# Editing a nanobody against an archaeal DUF192 protein

The target is a DUF192 domain-containing protein from Archaea.

Target sequence: MRVLNASRKTVLAESVEECRSFWEQTRGMMFRREVVPLMFTFQKPQTVHLHSWFCPGVMDLVFLDDSWEVVELHSEWAPRRSYRSRQDALILLELPAGTIAHSRTAVGDQVHLVK

Starting nanobody, numbered sequentially along the chain: EVQLVESGGGLVQPGGSLRLSCAASGFTFSDYFMYWVRQAPGKGLEWVATISPDGSTKYYVDSVKGRFTISRDNAKKSLYLQMNSLRAEDTAVYYCARMGDYYDDADDPDEFFKYRGQGTLVTVSS

Backbone model:
């Protein structure tokens, strides 16, 4: 599955791994050999609480609402940190560092998921 | 309330083996990653091993790989650490741990491993 920034006509991820279950989301990026694109879908829009313990490197965070619109961004989030989103989000993308910059992604952009 | 009770520590010679046990209660044990962490005298808390909720995936700090094995029994709500080829540097209080419910400060191992028991002392000495 590809993740596209439709507003910018850029790619956020060529392939994304979906984390839906409780323990898939609890694990997330932990103990991976490298940062890979992950997509978290929550049960409802909510403040998202994250940690980066045991994550393999720096990553970018993209928070989307129920319309797949970007509501919050956090670039170059380091390991061994916590983060609490300032906006409610339904979907979180954890992406390789630099993806937000290279895709020119900004708050308000529309994101599409394609096969 | 979350409770974790470690046992099985003791005095052992270098090269010896010990098996640590942990009894869990107060939460749905099978939903959580579980951890072994240790604290050597005068040192901070160190991560040792992690096991996935269903027990299928295990992770170890490099210094114990090939010597230690983490396991769990979800029916008995129990976590285990088989320690083989023990070395003097393995001397520590060992804690069974679970991640805290809320992440106020990710830079502090004590907050990340908030739920842990009293610990069990492992002494490796000739």
């Amino acid at each position: 599955m590809r993740v596209l920034n439709a507003s910018r006509k850029t790619v956020l991820a060529e392939s994304v791994e979906e984390c839906r279950s409780f323990w898939e989301q609890t694990r997330g990026m932990m103990f991976r050999r490298e940062v890979v694109p992950l997509m978290f879908t929550f049960q409802k829009p909510q403040t998202v609480h994250l940690h980066s313990w045991f994550c393999p490197g720096v990553m970018d965070l993209v928070f989307l609402d129920d319309s797949w619109e970007v509501v919050e961004l956090h670039s170059e989030w380091a390991p061994r940190r916590s983060y609490r989103s300032r906006q409610d989000a339904l979907i979180l993308l954890e992406l390789p560092a630099g993806t937000i910059a290279h895709s020119r992604t900004a708050v308000g952009d529309q994101v599409h998921l394609v096969k | 309330e979350v409770q974790l009770v470690e046992s099985g520590g003791g005095l052992v010679q270098p090269g010896g083996s010990l098996r640590l046990s942990c009894a869990a209660s107060g939460f749905t044990f099978s939903d959580y990653f579980m951890y072994w962490v240790r604290q050597a005298p005068g040192k901070g808390l160190e991560w040792v091993a992690t096991i996935s909720p269903d027990g299928s995936t295990k992770y170890y700090v490099d210094s114990v790989k090939g010597r230690f094995t983490i396991s769990r029994d979800n029916a008995k709500k129990s976590l285990y650490l088989q320690m083989n080829s023990l070395r003097a540097e393995d001397t520590a209080v060992y804690y069974c741990a679970r991640m805290g419910d809320y992440y106020d400060d990710a830079d502090d191992p004590d907050e990340f491993f908030k739920y842990r028991g009293q610990g069990t002392l492992v002494t490796v000495s000739s």

Every structure and binding effect described here is computed; none has been measured.

## 1. Y103G

Tyr103, in the binder's CDR3 loop, rests against target His49, Leu50 and His51 and makes a backbone hydrogen bond to Ser82. Y103G removes its side chain. Basically, the edit leaves predicted binding about where it was.

Gly103 only grazes the target, and binder Ala106 loses its hydrogen bond to target Trp53. However, binder Tyr102 now reaches target His51, which may compensate. The starting design remains the parent.

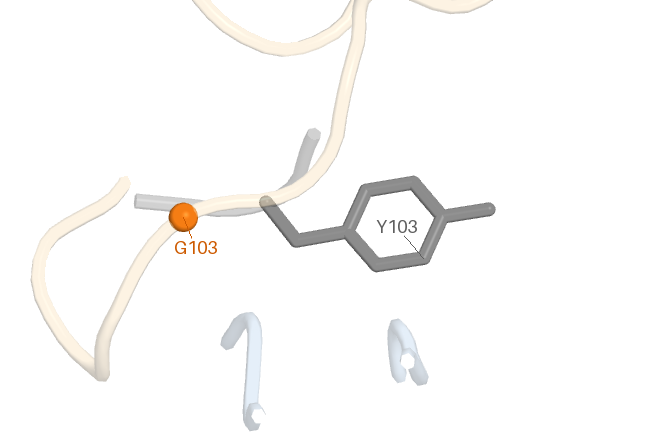
Y103G, with the old binder laid onto the new pose and no target residue close enough to draw; close-ups show old side chains in gray, new ones in orange and target residues in blue. Only one of the repeated predictions is pictured each time, with dashes for its possible hydrogen bonds; the text follows the consensus of the predictions, so the two can differ.

## 2. Y35W and T50Y

These edits enlarge CDR1's Tyr35, which touches target Phe54, and CDR2's Thr50, which touches target Phe31. The mutant is predicted to be less able to bind than the parent.

It has no reliable pose. Larger rings may crowd the target's phenylalanines, though either edit could be responsible. Both are dropped.

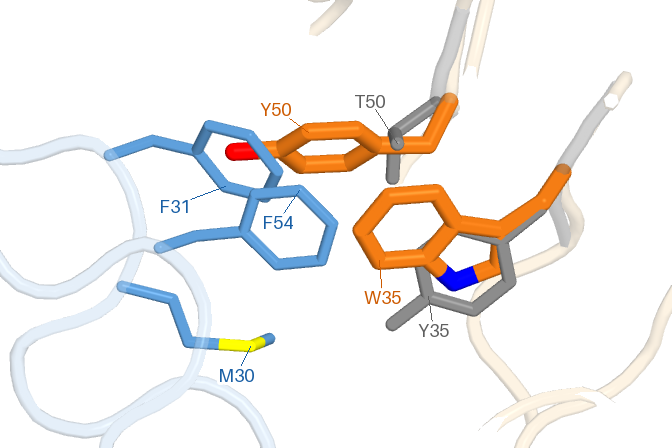
Y35W and T50Y laid onto the parent's pose, beside target Met30, Phe31 and Phe54.

## 3. D107W

Asp107 in CDR3 lies against target Arg81, and D107W replaces its small acidic side chain with a bulky aromatic one. Predicted binding trails that of the parent.

The new contacts are uncertain. Tryptophan may be too large for this spot along the target's loop, and Asp107 stays.

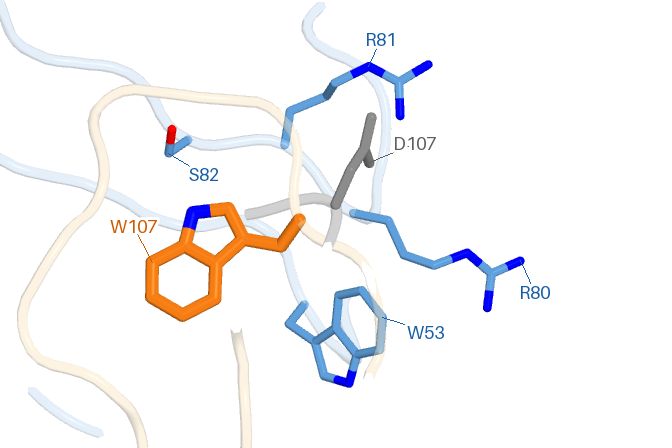
D107W with target Trp53, Arg80, Arg81 and Ser82.

## 4. F33H

Phe33 in CDR1 leans on Thr26 and Arg27, in a helical part of the target. F33H gives it a smaller, more polar ring. Basically, the edit pushes predicted binding sharply downward.

The mutant cannot be placed on the target with confidence. A likely reading is that this surface needs phenylalanine's broad, nonpolar face, which the parent keeps.

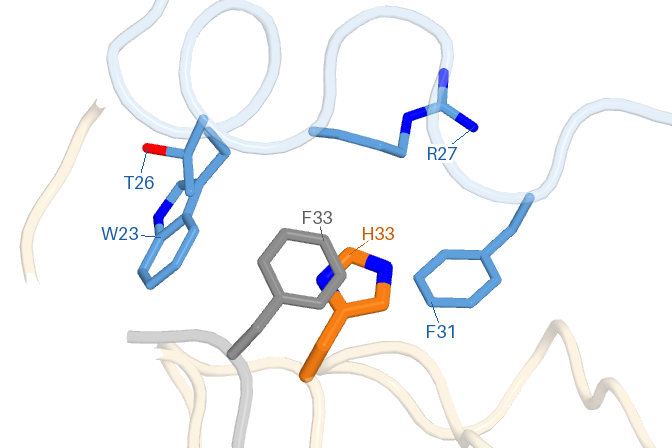
F33H with target Trp23, Thr26, Arg27 and Phe31.

## 5. T57E

Thr57 in CDR2 has no consistent contact with the target. T57E puts a longer, negatively charged side chain there. The edit is expected to leave the nanobody far better able to bind.

Glu57 forms a salt bridge with target Arg27, probably because it has the reach and charge that threonine lacks. That seems to outweigh losses in CDR3, including the salt bridge from binder Asp104 to target Arg84. This mutant becomes the parent.

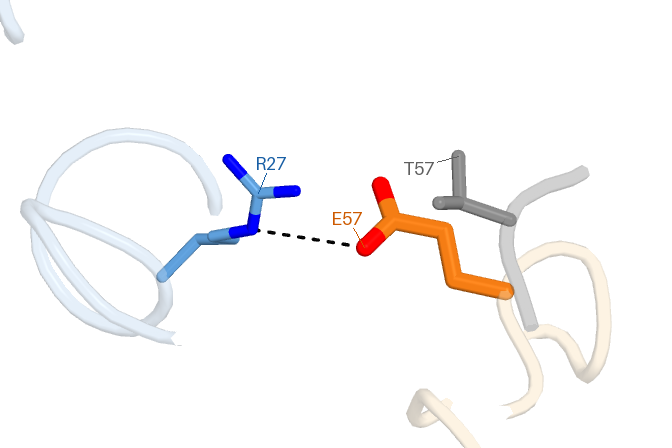
T57E with target Arg27.

## 6. D108S

Asp108 in CDR3 only brushes target Trp53, and D108S makes it smaller and neutral. Predicted binding far surpasses that of the parent.

Ser108 has just as little contact, but the surrounding loop changes its grip. Binder Tyr103 moves its backbone hydrogen bond from target Ser82 to Arg84, binder Asp105 forms a salt bridge with that arginine, and binder Ala106 regains its backbone bond to target Trp53. Binder Asp107 lets go of target Arg80.

The benefit looks indirect: removing a charge from a very acidic loop may let it settle more comfortably. D108S is carried forward.

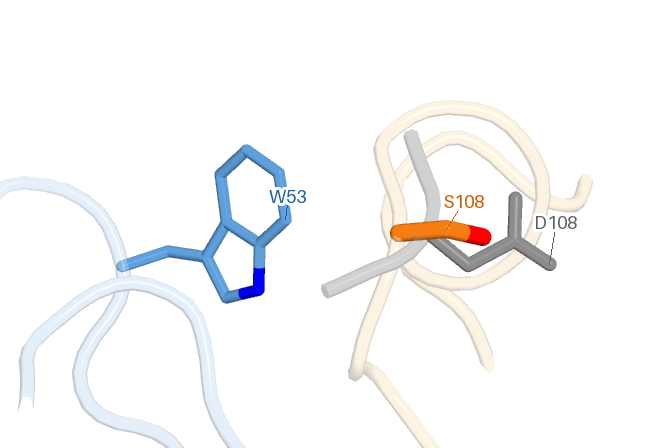
D108S with target Trp53.

## 7. F33Q and F112Y

Binder Phe33 now touches target Trp23, Thr26, Arg27 and Met30, while Phe112 in CDR3 sits against target His51, Trp53 and Phe54. F33Q and F112Y make both positions more polar. Basically, the pair pushes modelled binding steeply downward.

No dependable pose emerges. Losing the Phe33 ring could be enough, judging by F33H, but tyrosine's hydroxyl may also fit poorly among the target's rings. Neither edit is kept.

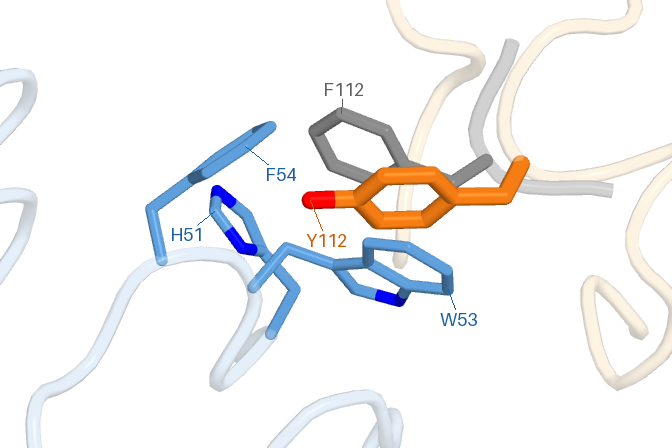
F112Y laid onto the parent's pose, beside target His51, Trp53 and Phe54.

## 8. Y59I and M99H

Tyr59 in CDR2 hydrogen-bonds to target Arg27 and lies against Phe31, and Met99 in CDR3 touches target His51. Together, Y59I and M99H are predicted to leave the nanobody far less able to bind.

Ile59 still meets target Phe31 but has no hydroxyl to offer Arg27. His99 leaves target His51 and only skims Thr26, while the binder's framework residue Trp47 loses target Phe31. Any of these losses could contribute, and the parent stands.

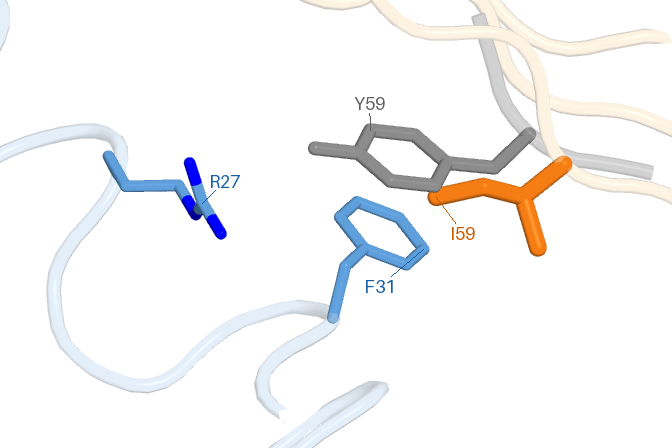
Y59I with target Arg27 and Phe31.

## 9. D105F and A106S

In CDR3, Asp105 forms a salt bridge with target Arg84, and Ala106 makes backbone hydrogen bonds to target Trp53 and Ser82. With D105F and A106S, computed binding falls behind that of the parent.

Phe105 settles against target His51 and Ser82, but the salt bridge is gone, as are the hydrogen bonds from binder positions 103, 106 and 107. The new aromatic contact apparently cannot repay the loss of this polar network. Both edits are set aside.

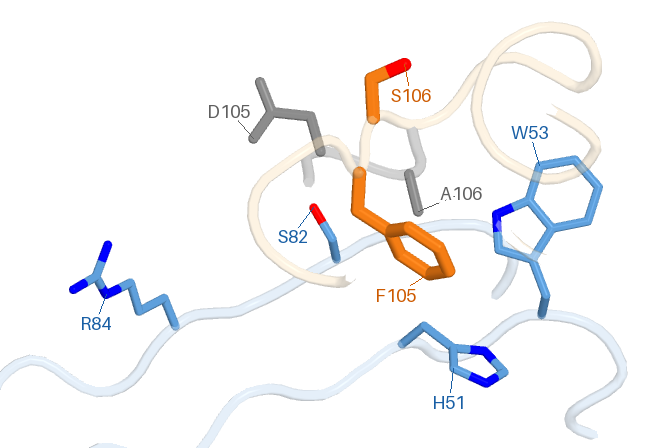
D105F and A106S with target His51, Trp53, Ser82 and Arg84.

## 10. D104P

Asp104 in CDR3 makes a backbone hydrogen bond to target Arg84. D104P introduces proline, which restricts the backbone and lacks an amide hydrogen. Basically, the edit drives predicted binding far lower.

Pro104 bonds through its backbone to target Ser82 instead, and target Arg84 also loses its links to binder Tyr103 and Asp105. Proline may force the loop out of alignment with the target's strand. Asp104 stays.

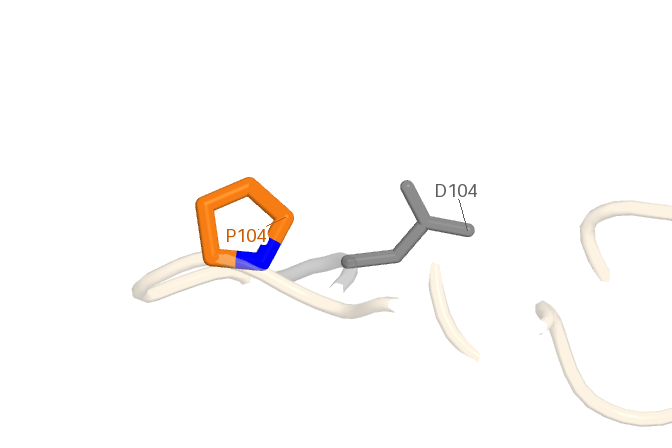
D104P, with the old binder laid onto the new pose and no target residue close enough to draw.

## 11. F33L and S52N

F33L puts leucine where binder Phe33 meets target Trp23, Thr26, Arg27 and Met30. S52N enlarges CDR2's Ser52, which also touches that tryptophan. The mutant is expected to be much less able to bind.

Its placement is uncertain. Leucine is nonpolar, so the result hints that position 33 also needs a ring's size or flatness, although Asn52 could share the blame. The parent is unchanged.

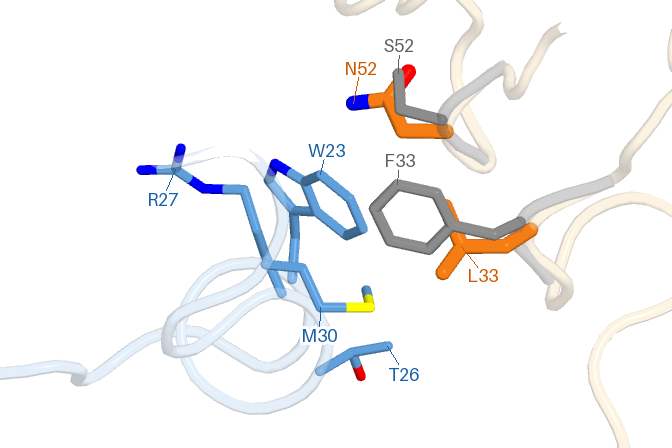
F33L and S52N with target Trp23, Thr26, Arg27 and Met30.

## 12. S52I and Y103G

Binder Ser52 touches target Trp23, and binder Tyr103 holds target Arg84 through a backbone hydrogen bond. With S52I and Y103G, predicted binding surpasses that of the parent.

Ile52 makes no lasting target contact, while Gly103 preserves the backbone bond. Binder Tyr102 gains a hydrogen bond to the backbone of target His49, and binder Asp105 loses its salt bridge.

Glycine may give the loop room to adjust. Still, Y103G alone made little difference in the starting design, so neither edit can take sole credit. Both enter the new parent.

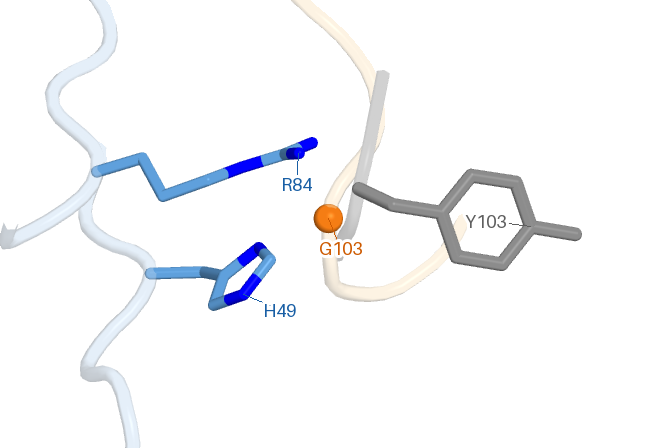
Y103G with target His49 and Arg84.

## 13. Y35R and M99T

Y35R places a positive charge where binder Tyr35 meets target Phe54, and M99T shortens the binder side chain that reaches target His51. Basically, the pair sends predicted binding sharply downward.

There is no trustworthy pose to inspect. Either edit could plausibly strip nonpolar contact from a target ring, and neither is kept.

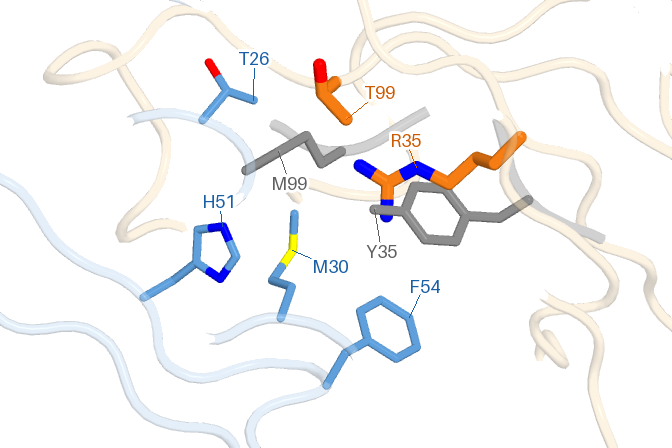
Y35R and M99T with target Thr26, Met30, His51 and Phe54.

## 14. A106S

Here A106S comes alone, adding a hydroxyl to the binder alanine whose backbone bonds to target Trp53 and Ser82. The edit is predicted to leave the nanobody less able to bind.

Ser106 keeps those bonds, but binder Tyr102 loses its hydrogen bond to target His49 and picks up contact with His51. The hydroxyl may nudge the loop, and could have contributed to mutant 9's decline too. Ala106 stays.

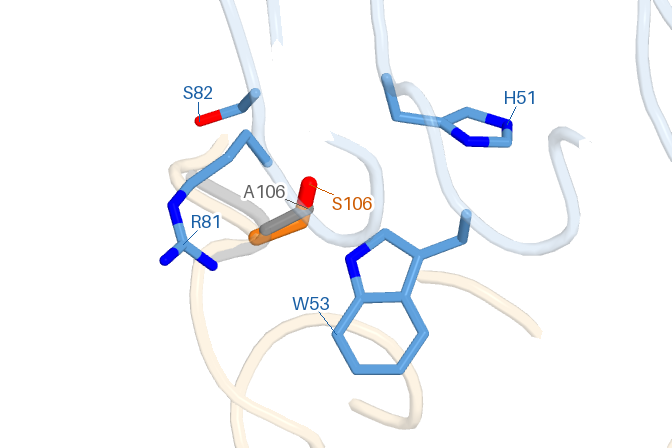
A106S with target His51, Trp53, Arg81 and Ser82.

## 15. D107N

Binder Asp107 hydrogen-bonds to the backbone and side chain of target Ser82. D107N removes its charge while preserving its shape. Predicted binding resembles that of the parent.

Asn107 keeps those bonds and also rests against target Arg81. Taken with D107W, this suggests that size and hydrogen bonding matter more here than charge. The parent is retained.

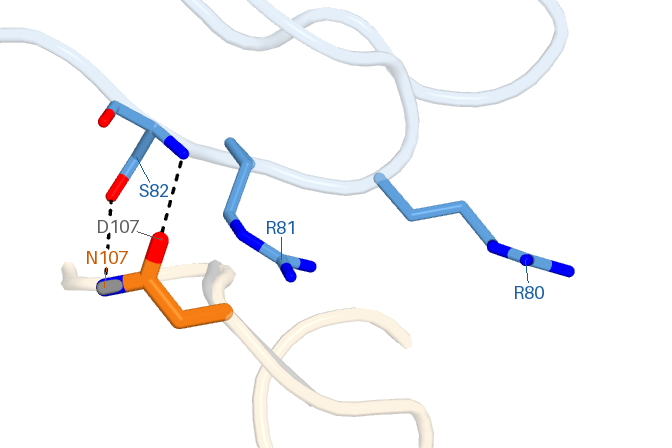
D107N with target Arg80, Arg81 and Ser82.

## What this target wants

The best design overall is mutant 12, which carries S52I, T57E, Y103G and D108S. Its modelled interface is confident, and it is predicted to bind far better than the start.

Final sequence: EVQLVESGGGLVQPGGSLRLSCAASGFTFSDYFMYWVRQAPGKGLEWVATIIPDGSEKYYVDSVKGRFTISRDNAKKSLYLQMNSLRAEDTAVYYCARMGDYGDDADSPDEFFKYRGQGTLVTVSS

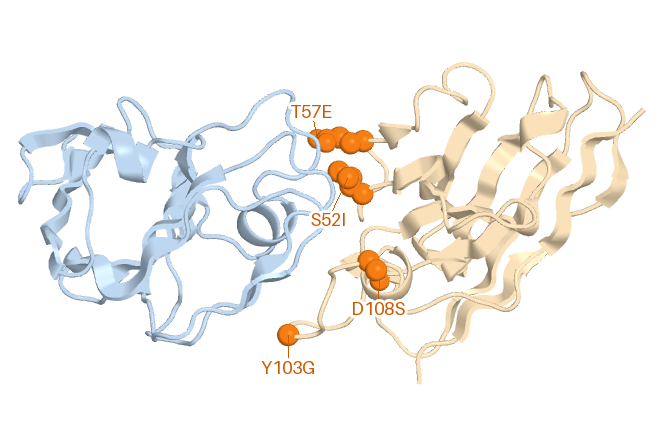
The final complex, with the target in pale blue, the binder in pale orange and side chains that differ from the start as orange spheres.

The predictions favor a binder that covers the target's aromatic residues with largely nonpolar surfaces. Binder Phe33 spans target Trp23, Phe31 and residues between them. Binder Tyr35, Trp47, Thr50, Phe112 and Phe113 gather around target Phe31 and Phe54, while binder Met99 and Pro109 meet target His51 and Trp53, respectively.

Opposite target Arg27, they favor glutamate at binder position 57, alongside the hydrogen bond from Tyr59. In CDR3, they favor a loop that can hydrogen-bond along the target's strands: tyrosine at 102, a backbone bond at 103 that glycine can supply, alanine at 106, aspartate or asparagine at 107, and serine over aspartate at 108.

The edits to avoid on their own evidence are histidine at binder position 33, proline at 104, serine at 106 and tryptophan at 107. Replacing binder Tyr35, Thr50, Tyr59, Met99 or Phe112 also looks risky in the predictions, though those positions were edited only in pairs.